# A nanobody against a cyanobacterial DUF4160 protein

The target was a DUF4160 domain-containing protein from Cyanobacteriota, possibly a single domain of it.

Target sequence: MVKVAAFSVAGLTLSFRSRDHPPPHFHVHKLGWWEIRVFIDATVAENKLSYAYKFPKSLPRNFRGLTSDEERLLLIRVLEYREILLAEWMQKVCPSEDVQ

Starting nanobody: QVQLVESGGGLVQAGGSLRLSCAASGFTISTRLMRWYRQAPGKEREWVAAIHAGTGRPYYADSVKGRFTISRDNAKNTVYLQMNSLKPEDTAVYYCNVLIVDSDAEIYDYWGQGTQVTVSA

The two are predicted to dock like this:
Amino acid sequence: MVKVAAFSVAGLTLSFRSRDHPPPHFHVHKLGWWEIRVFIDATVAENKLSYAYKFPKSLPRNFRGLTSDEERLLLIRVLEYREILLAEWMQKVCPSEDVQ
Amino acid sequence: QVQLVESGGGLVQAGGSLRLSCAASGFTISTRLMRWYRQAPGKEREWVAAIHAGTGRPYYADSVKGRFTISRDNAKNTVYLQMNSLKPEDTAVYYCNVLIVDSDAEIYDYWGQGTQVTVSA
Repeated sequence: MVKVAAFSVAGLTLSFRSRDHPPPHFHVHKLGWWEIRVFIDATVAENKLSYAYKFPKSLPRNFRGLTSDEERLLLIRVLEYREILLAEWMQKVCPSEDVQ
Repeated sequence: QVQLVESGGGLVQAGGSLRLSCAASGFTISTRLMRWYRQAPGKEREWVAAIHAGTGRPYYADSVKGRFTISRDNAKNTVYLQMNSLKPEDTAVYYCNVLIVDSDAEIYDYWGQGTQVTVSA
């Protein structure tokens, strides 16, 4: 995992995987709570945060995902930093061999 | 009201230099990512450089790395683009840009009028 340098969000850890599949995305971890993948191009195209949870098989009893404030903040940062995030992806991420 | 006003464009020979300015009003430039774009005739607008809010860390497109330098003067609320070793391929209208989020979480994309840069062979 390689740290996202474009921006930071208090209480969240933002990273790229050094080997990962297109389309360009980064991972956001809320320590001990959840992990998502955020899709950069889809977020920009939709003007709405495009993300998928990385769920373990069994969820915690009172699981809570992203708050509206977290989702909004991530959306704003992705829109603002999109070109820098894409450049970081190209520089820091090696495409998986199973990508066609 | 947010406004961005670019200046400093002109005609220059290949290998020459120009310094562009973007004077901002209606917001404080150190709170937002400030970006430069350019658009050549018949082409889509392309990203050139950015300067991070707060830290002032610069970012560049590969086509301009080592030749262009983005900077800012927070006291003058102005962003600069120093362009060195200019090539005919750098000929374009150069635009300053910022994204602003209002109190209703609406996202607005502000652009200046642009300044023409022409690099002769």

The site was a helical stretch of the target, where hydrophobic I76, L79 and I84 and aromatic Y81 lay among charged R72, E80 and E83. Both chains are numbered sequentially, without an antibody scheme. Every structure, and every gain, loss or retention of binding, was computed rather than measured. Each mutant was compared with the working design, the best up to that point.

## Around the target's Y81 and I76

H52M replaced a CDR2 histidine that lay against the target's Y81 and hydrogen-bonded to it. With this swap, predicted affinity slipped. The mutant could not be placed reliably, perhaps because methionine cannot supply that polar bond.

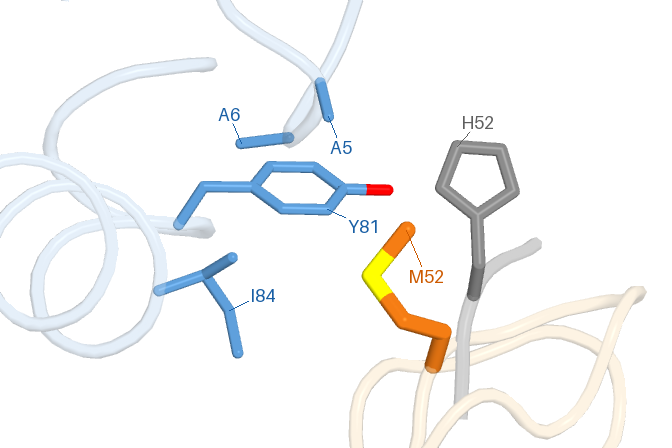
H52M near target A6, Y81 and I84, with the old side chain gray, the new one orange and target residues blue. Here and below, any dashes link polar atoms that lie close in one sampled model; a bond that most other predictions lack is treated as absent in the text.

V101I/I107E altered two CDR3 residues that rested on the target's I76 and L79, respectively. Engineered into the working design, the pair loosened modelled binding and left the pose uncertain. A charge beside hydrophobic L79 may have been costly, but the swaps were not separated.

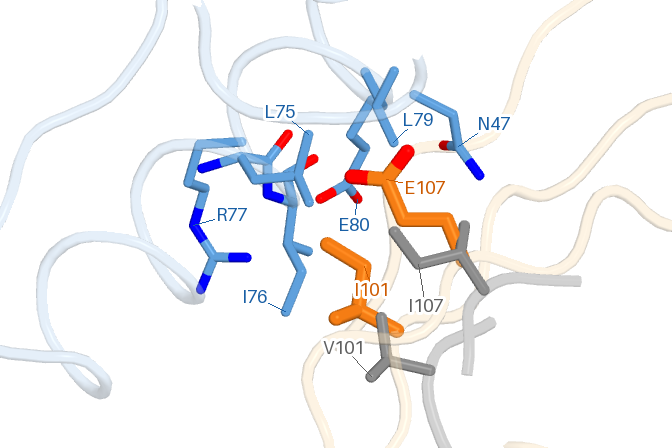
V101I/I107E overlaid on the earlier pose, near target I76, L79 and E80.

## CDR1 and CDR2 at the target's I84

L33I/Y59N changed a CDR1 leucine that touched the target's E80, Y81 and I84, with a backbone hydrogen bond to E80, and a CDR2 tyrosine lying on I84. In this mutant, the predicted hold was weaker. No dependable pose emerged, and either swap could have disturbed the packing around I84.

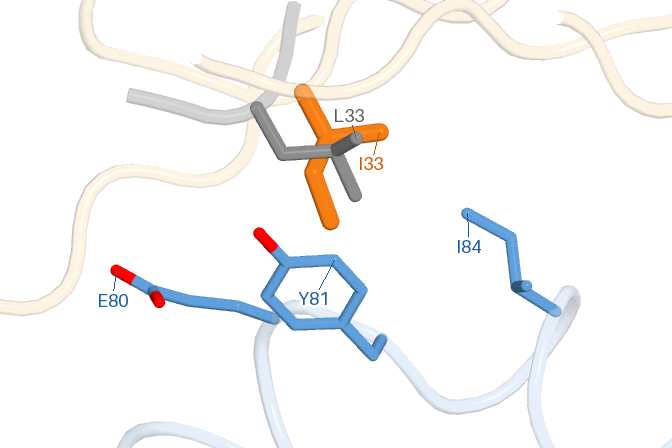
L33I beside target E80, Y81 and I84.

L33N changed the same leucine alone. Its computed effect on binding was favorable, and it entered the working design. The pose shifted: N33 hydrogen-bonded to the backbone of the target's E80 while still touching Y81 and I84. The binder's H52 reached the backbone of target A6, and its R35 gave up a bond to the E80 backbone and an unfavorable approach to target R82. A small polar side chain may have allowed a better seating.

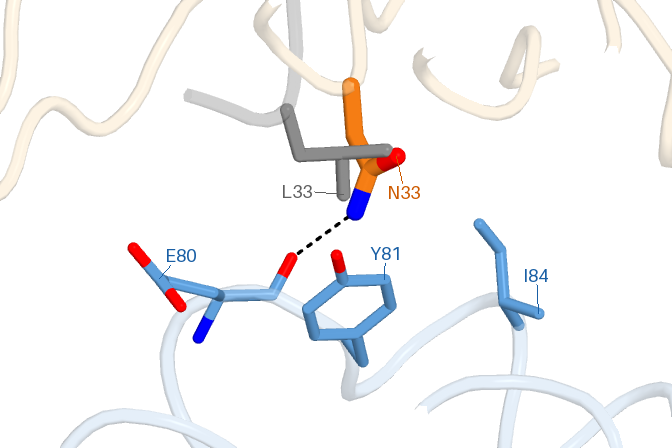
L33N beside target E80, Y81 and I84.

R57K/Y59D replaced a CDR2 arginine that grazed the target's Q91, along with the tyrosine, now lying across I84 and A87. Predicted affinity declined sharply, and the pose was unresolved. Aspartate would plausibly suit that nonpolar patch poorly, though the lysine may have contributed.

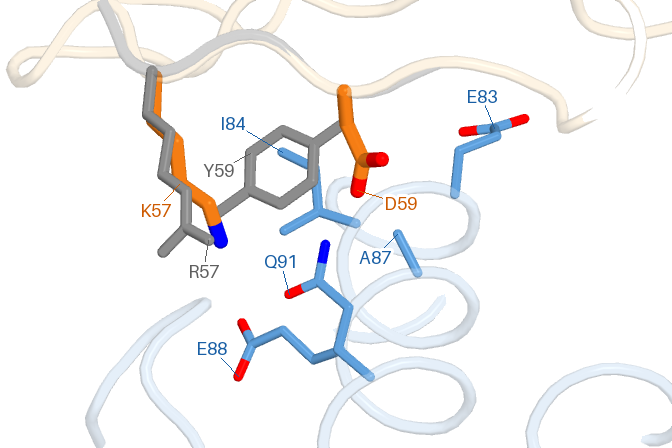
R57K/Y59D overlaid on the earlier pose, near target I84, A87 and Q91.

Y59A by itself removed the ring covering the target's I84 and A87. Here, modelled affinity fell steeply. No reliable placement was found, which suggested that the ring supplied important packing.

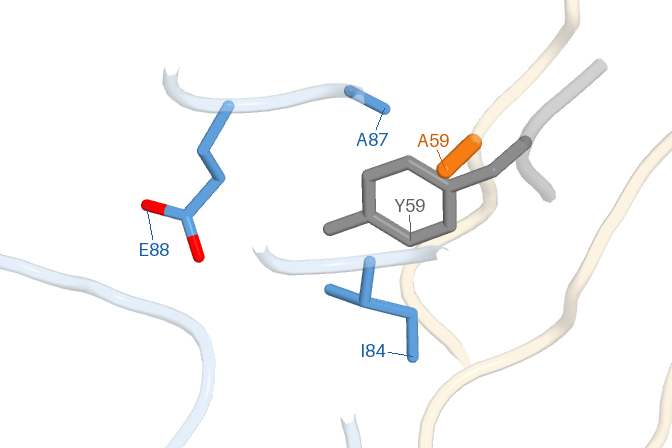
Y59A near target I84, A87 and E88.

Y59L offered those same target residues a larger aliphatic side chain. It greatly loosened predicted binding, again without a settled pose. Hydrophobicity alone was apparently insufficient, and tyrosine's reach, flat ring or hydroxyl seemed to matter.

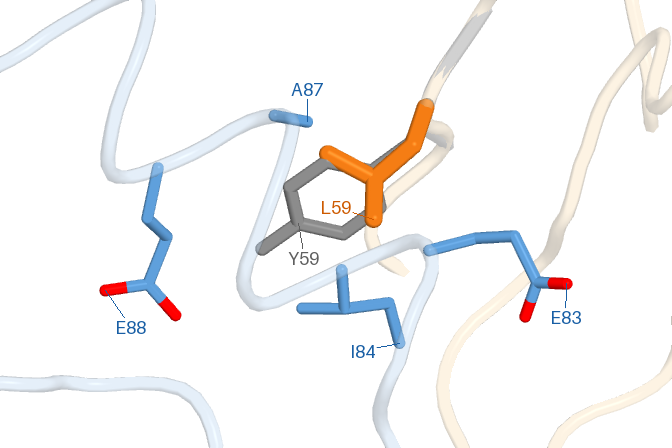
Y59L overlaid on the earlier pose, near target I84, A87 and E88.

## Along the target's L79, E80 and E83

V101K/E106W changed the CDR3 valine touching the target's I76 and E80, plus a glutamate with no lasting target contact. This mutant's computed hold was much weaker, and its position was doubtful. Lysine may have fitted badly against I76, but the bulky tryptophan could also have been responsible.

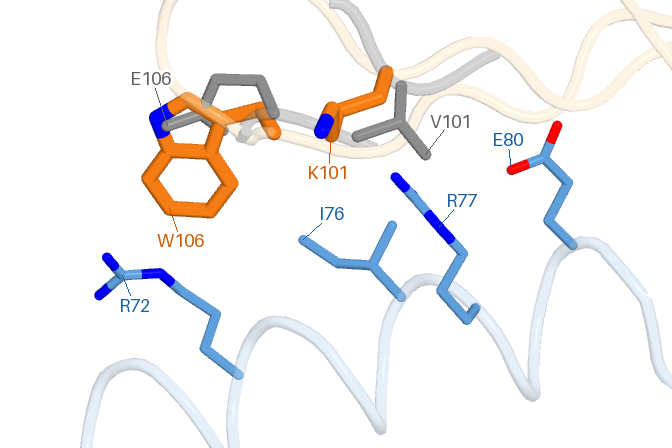
V101K/E106W near target R72, I76, R77 and E80.

H52P/L99Y replaced the histidine that bonded to the target's A6 backbone and touched Y81 and I84, and a CDR3 leucine resting on L79 and E80. The predicted effect was strongly unfavorable, with no trustworthy pose. Proline cannot donate a hydrogen bond and tyrosine might crowd L79, so either could explain it.

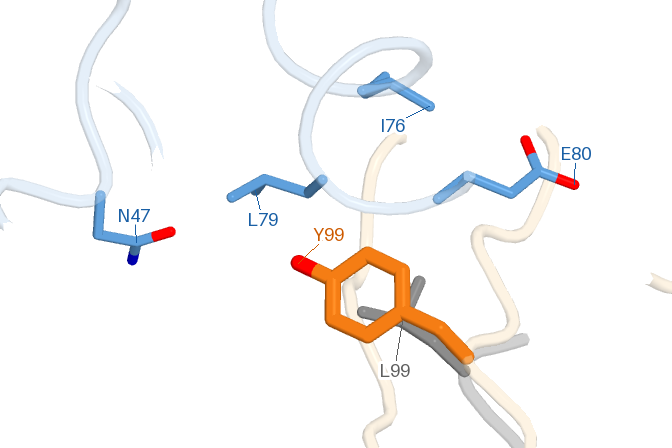
L99Y near target I76, L79 and E80.

R35V removed a CDR1 arginine that lay against the target's E83 and formed a salt bridge with it. Modelled affinity hardly departed from that of the working design, which kept R35. Valine still touched E83, while the binder's framework residues Y37 and W47 gained packing on E83 and A87, respectively. The salt bridge seemed dispensable, perhaps because that packing compensated.

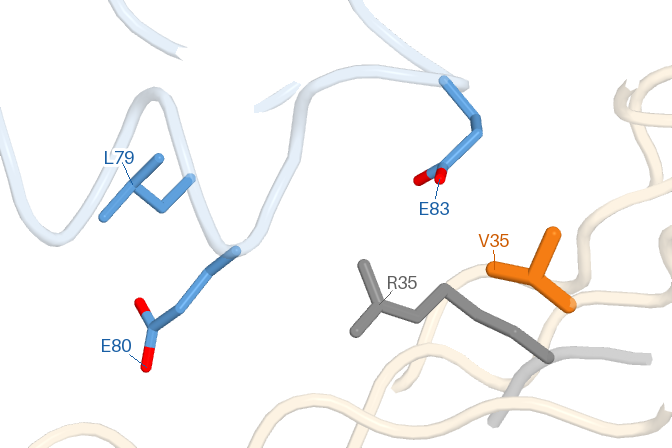
R35V near target L79, E80 and E83.

## CDR3 between the target's N47 and R72

I107Q replaced an isoleucine that by now only brushed the target's L79. With this swap, predicted affinity climbed steeply, and it was carried forward. Q107 lay against L79 and hydrogen-bonded to N47 in a target loop. Elsewhere, the binder's Y59 bonded to E88, its V101 backbone bonded to E80, and its A105 met L75. Glutamine probably suited this spot because its methylenes could cover leucine while its neutral amide reached a polar partner.

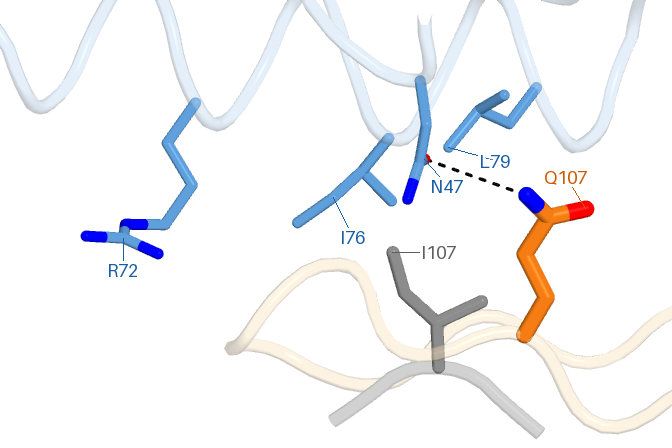
I107Q near target N47, I76 and L79.

D102T/D104S exchanged two CDR3 aspartates that skimmed the target's I76 and R72, respectively. The pair tightened modelled binding and joined the working design. T102 still only skimmed I76, S104 had no lasting partner, and the Y59–E88 and V101–E80 hydrogen bonds disappeared, so contacts did not explain the gain. Shedding negative charge near a glutamate-rich surface may have helped.

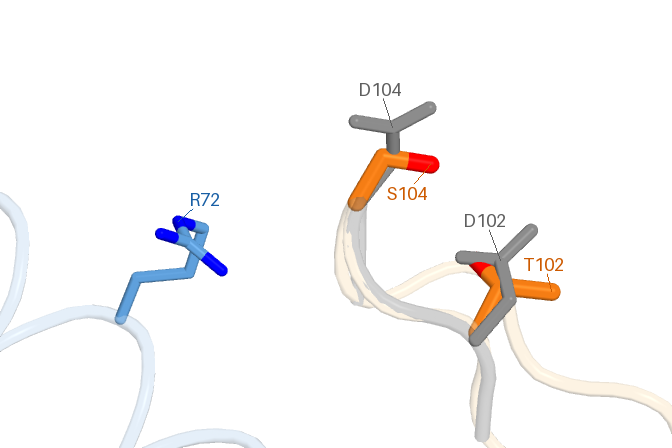
D102T/D104S near target R72.

## The CDR2 and CDR3 flanks

Y59N/L99E changed the tyrosine on the target's I84 and A87, and the leucine, now in slight contact with L79. In this mutant, the predicted hold was far weaker, and no clear pose formed. Losing the ring could have sufficed, as with the single swaps at 59, leaving the glutamate's share unknown.

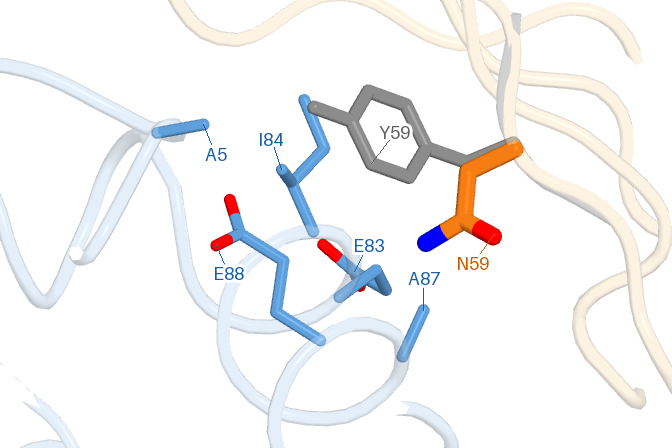
Y59N overlaid on the earlier pose, near target I84, A87 and E88.

H52N/A53Y replaced the histidine that bonded to the target's A6 backbone and touched A6, Y81 and I84, plus a neighboring alanine without a steady partner. The computed effect was favorable, and both swaps were kept. N52 preserved the A6 bond without the histidine's packing, and Y53 grazed Y81. The binder's A50 settled on I84, and its Y59 regained the bond to E88. A smaller hydrogen-bonding residue may have let CDR2 sit more snugly, but neither swap could be credited alone.

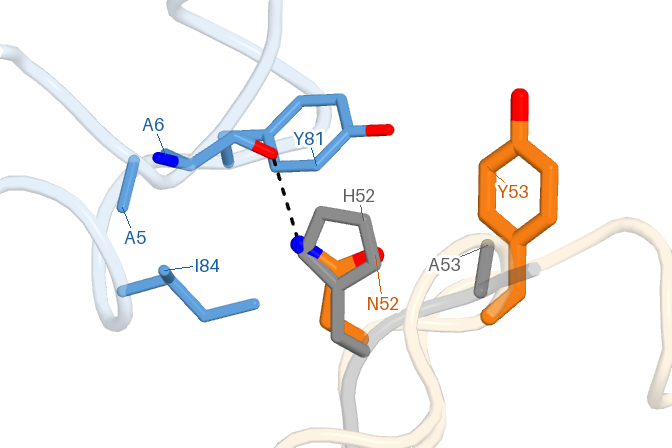
H52N/A53Y near target A6, Y81 and I84.

Y59L/A105F changed the tyrosine, now spanning the target's I84, A87 and E88 and bonded to E88, and the CDR3 alanine on L75. Predicted affinity dropped far below that of the working design, and the pose was unreliable. Y59L had already been costly alone, so this said little about phenylalanine at 105.

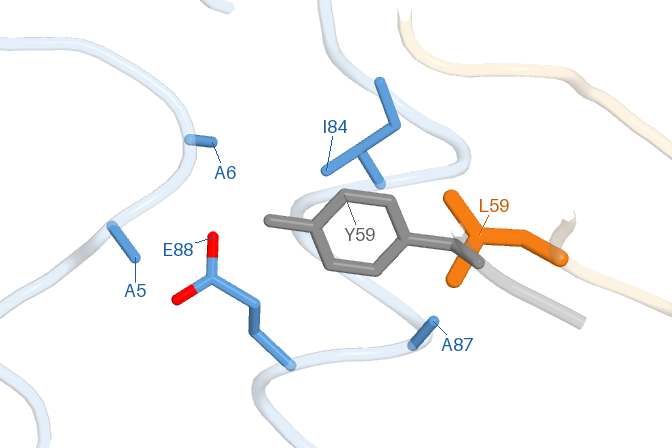
Y59L near target I84, A87 and E88.

T102D/S104D restored the two aspartates at positions that lightly touched the target's I76 and R72. With them back, modelled affinity slipped. The same faint contacts remained, so the cause may have been overall charge or loop shape.

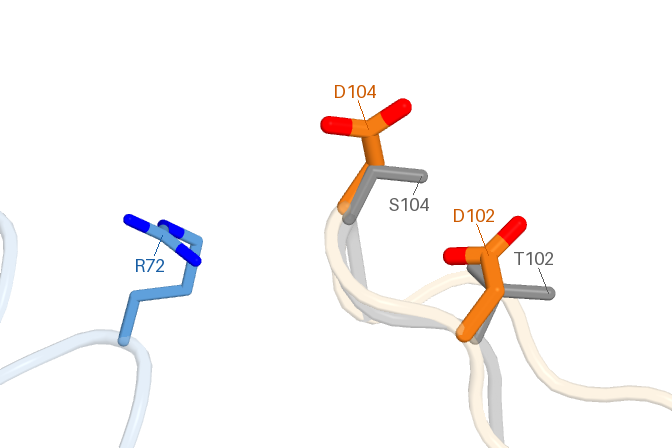
T102D/S104D near target R72.

L99E alone replaced the leucine resting on the target's L79. It greatly loosened predicted binding, and the mutant could not be positioned with certainty. A carboxylate beside hydrophobic L79 and acidic E80 was probably a poor match for both.

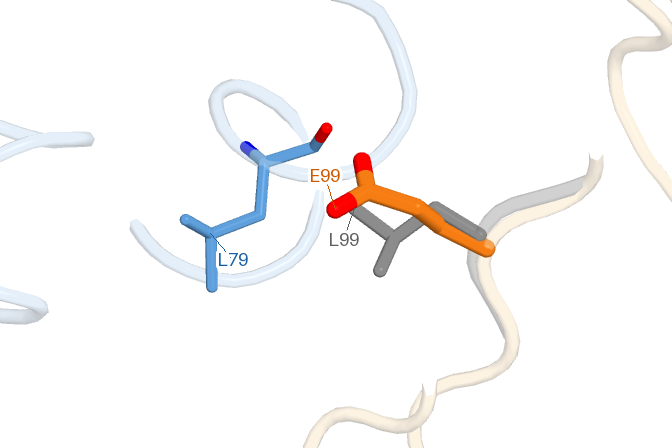
L99E overlaid on the earlier pose, beside target L79.

## The interface as a whole

The best design carried L33N/H52N/A53Y/D102T/D104S/I107Q. It was predicted to bind far better than the start, with a confidently modelled interface.

Final nanobody: QVQLVESGGGLVQAGGSLRLSCAASGFTISTRNMRWYRQAPGKEREWVAAINYGTGRPYYADSVKGRFTISRDNAKNTVYLQMNSLKPEDTAVYYCNVLIVTSSAEQYDYWGQGTQVTVSA

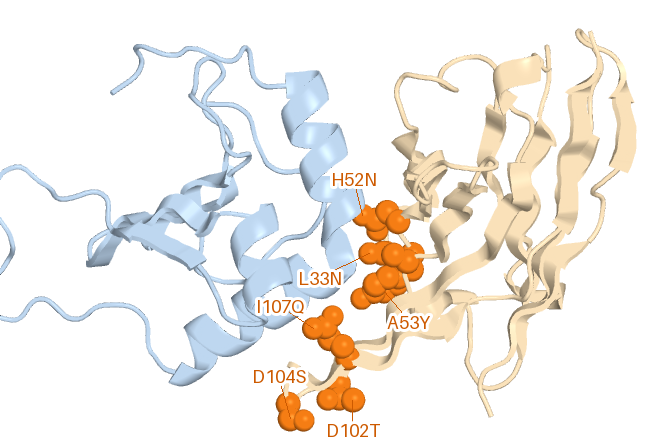
The final complex, with the target pale blue, the binder pale orange and side chains differing from the start as orange spheres.

The predictions favored nonpolar cover for the target's exposed hydrophobic residues. The binder's Y59 lay over I84 and A87 and bonded to E88, and no replacement tried matched it. L99 covered L79, while V101 and A105 met I76 and L75, although swaps at those last two positions were never tested alone.

Around that packing, the predictions favored neutral amides: binder N33 for the target's E80 backbone, Q107 for N47 and, alongside Y53, N52 for the A6 backbone. Framework Y37 and W47 met the target's E83, whereas position 35 tolerated either arginine or valine. The changes to avoid, by these predictions, were losing the tyrosine at 59, putting methionine at 52, and adding acidic side chains to CDR3, whether at 99 or at 102 and 104 together.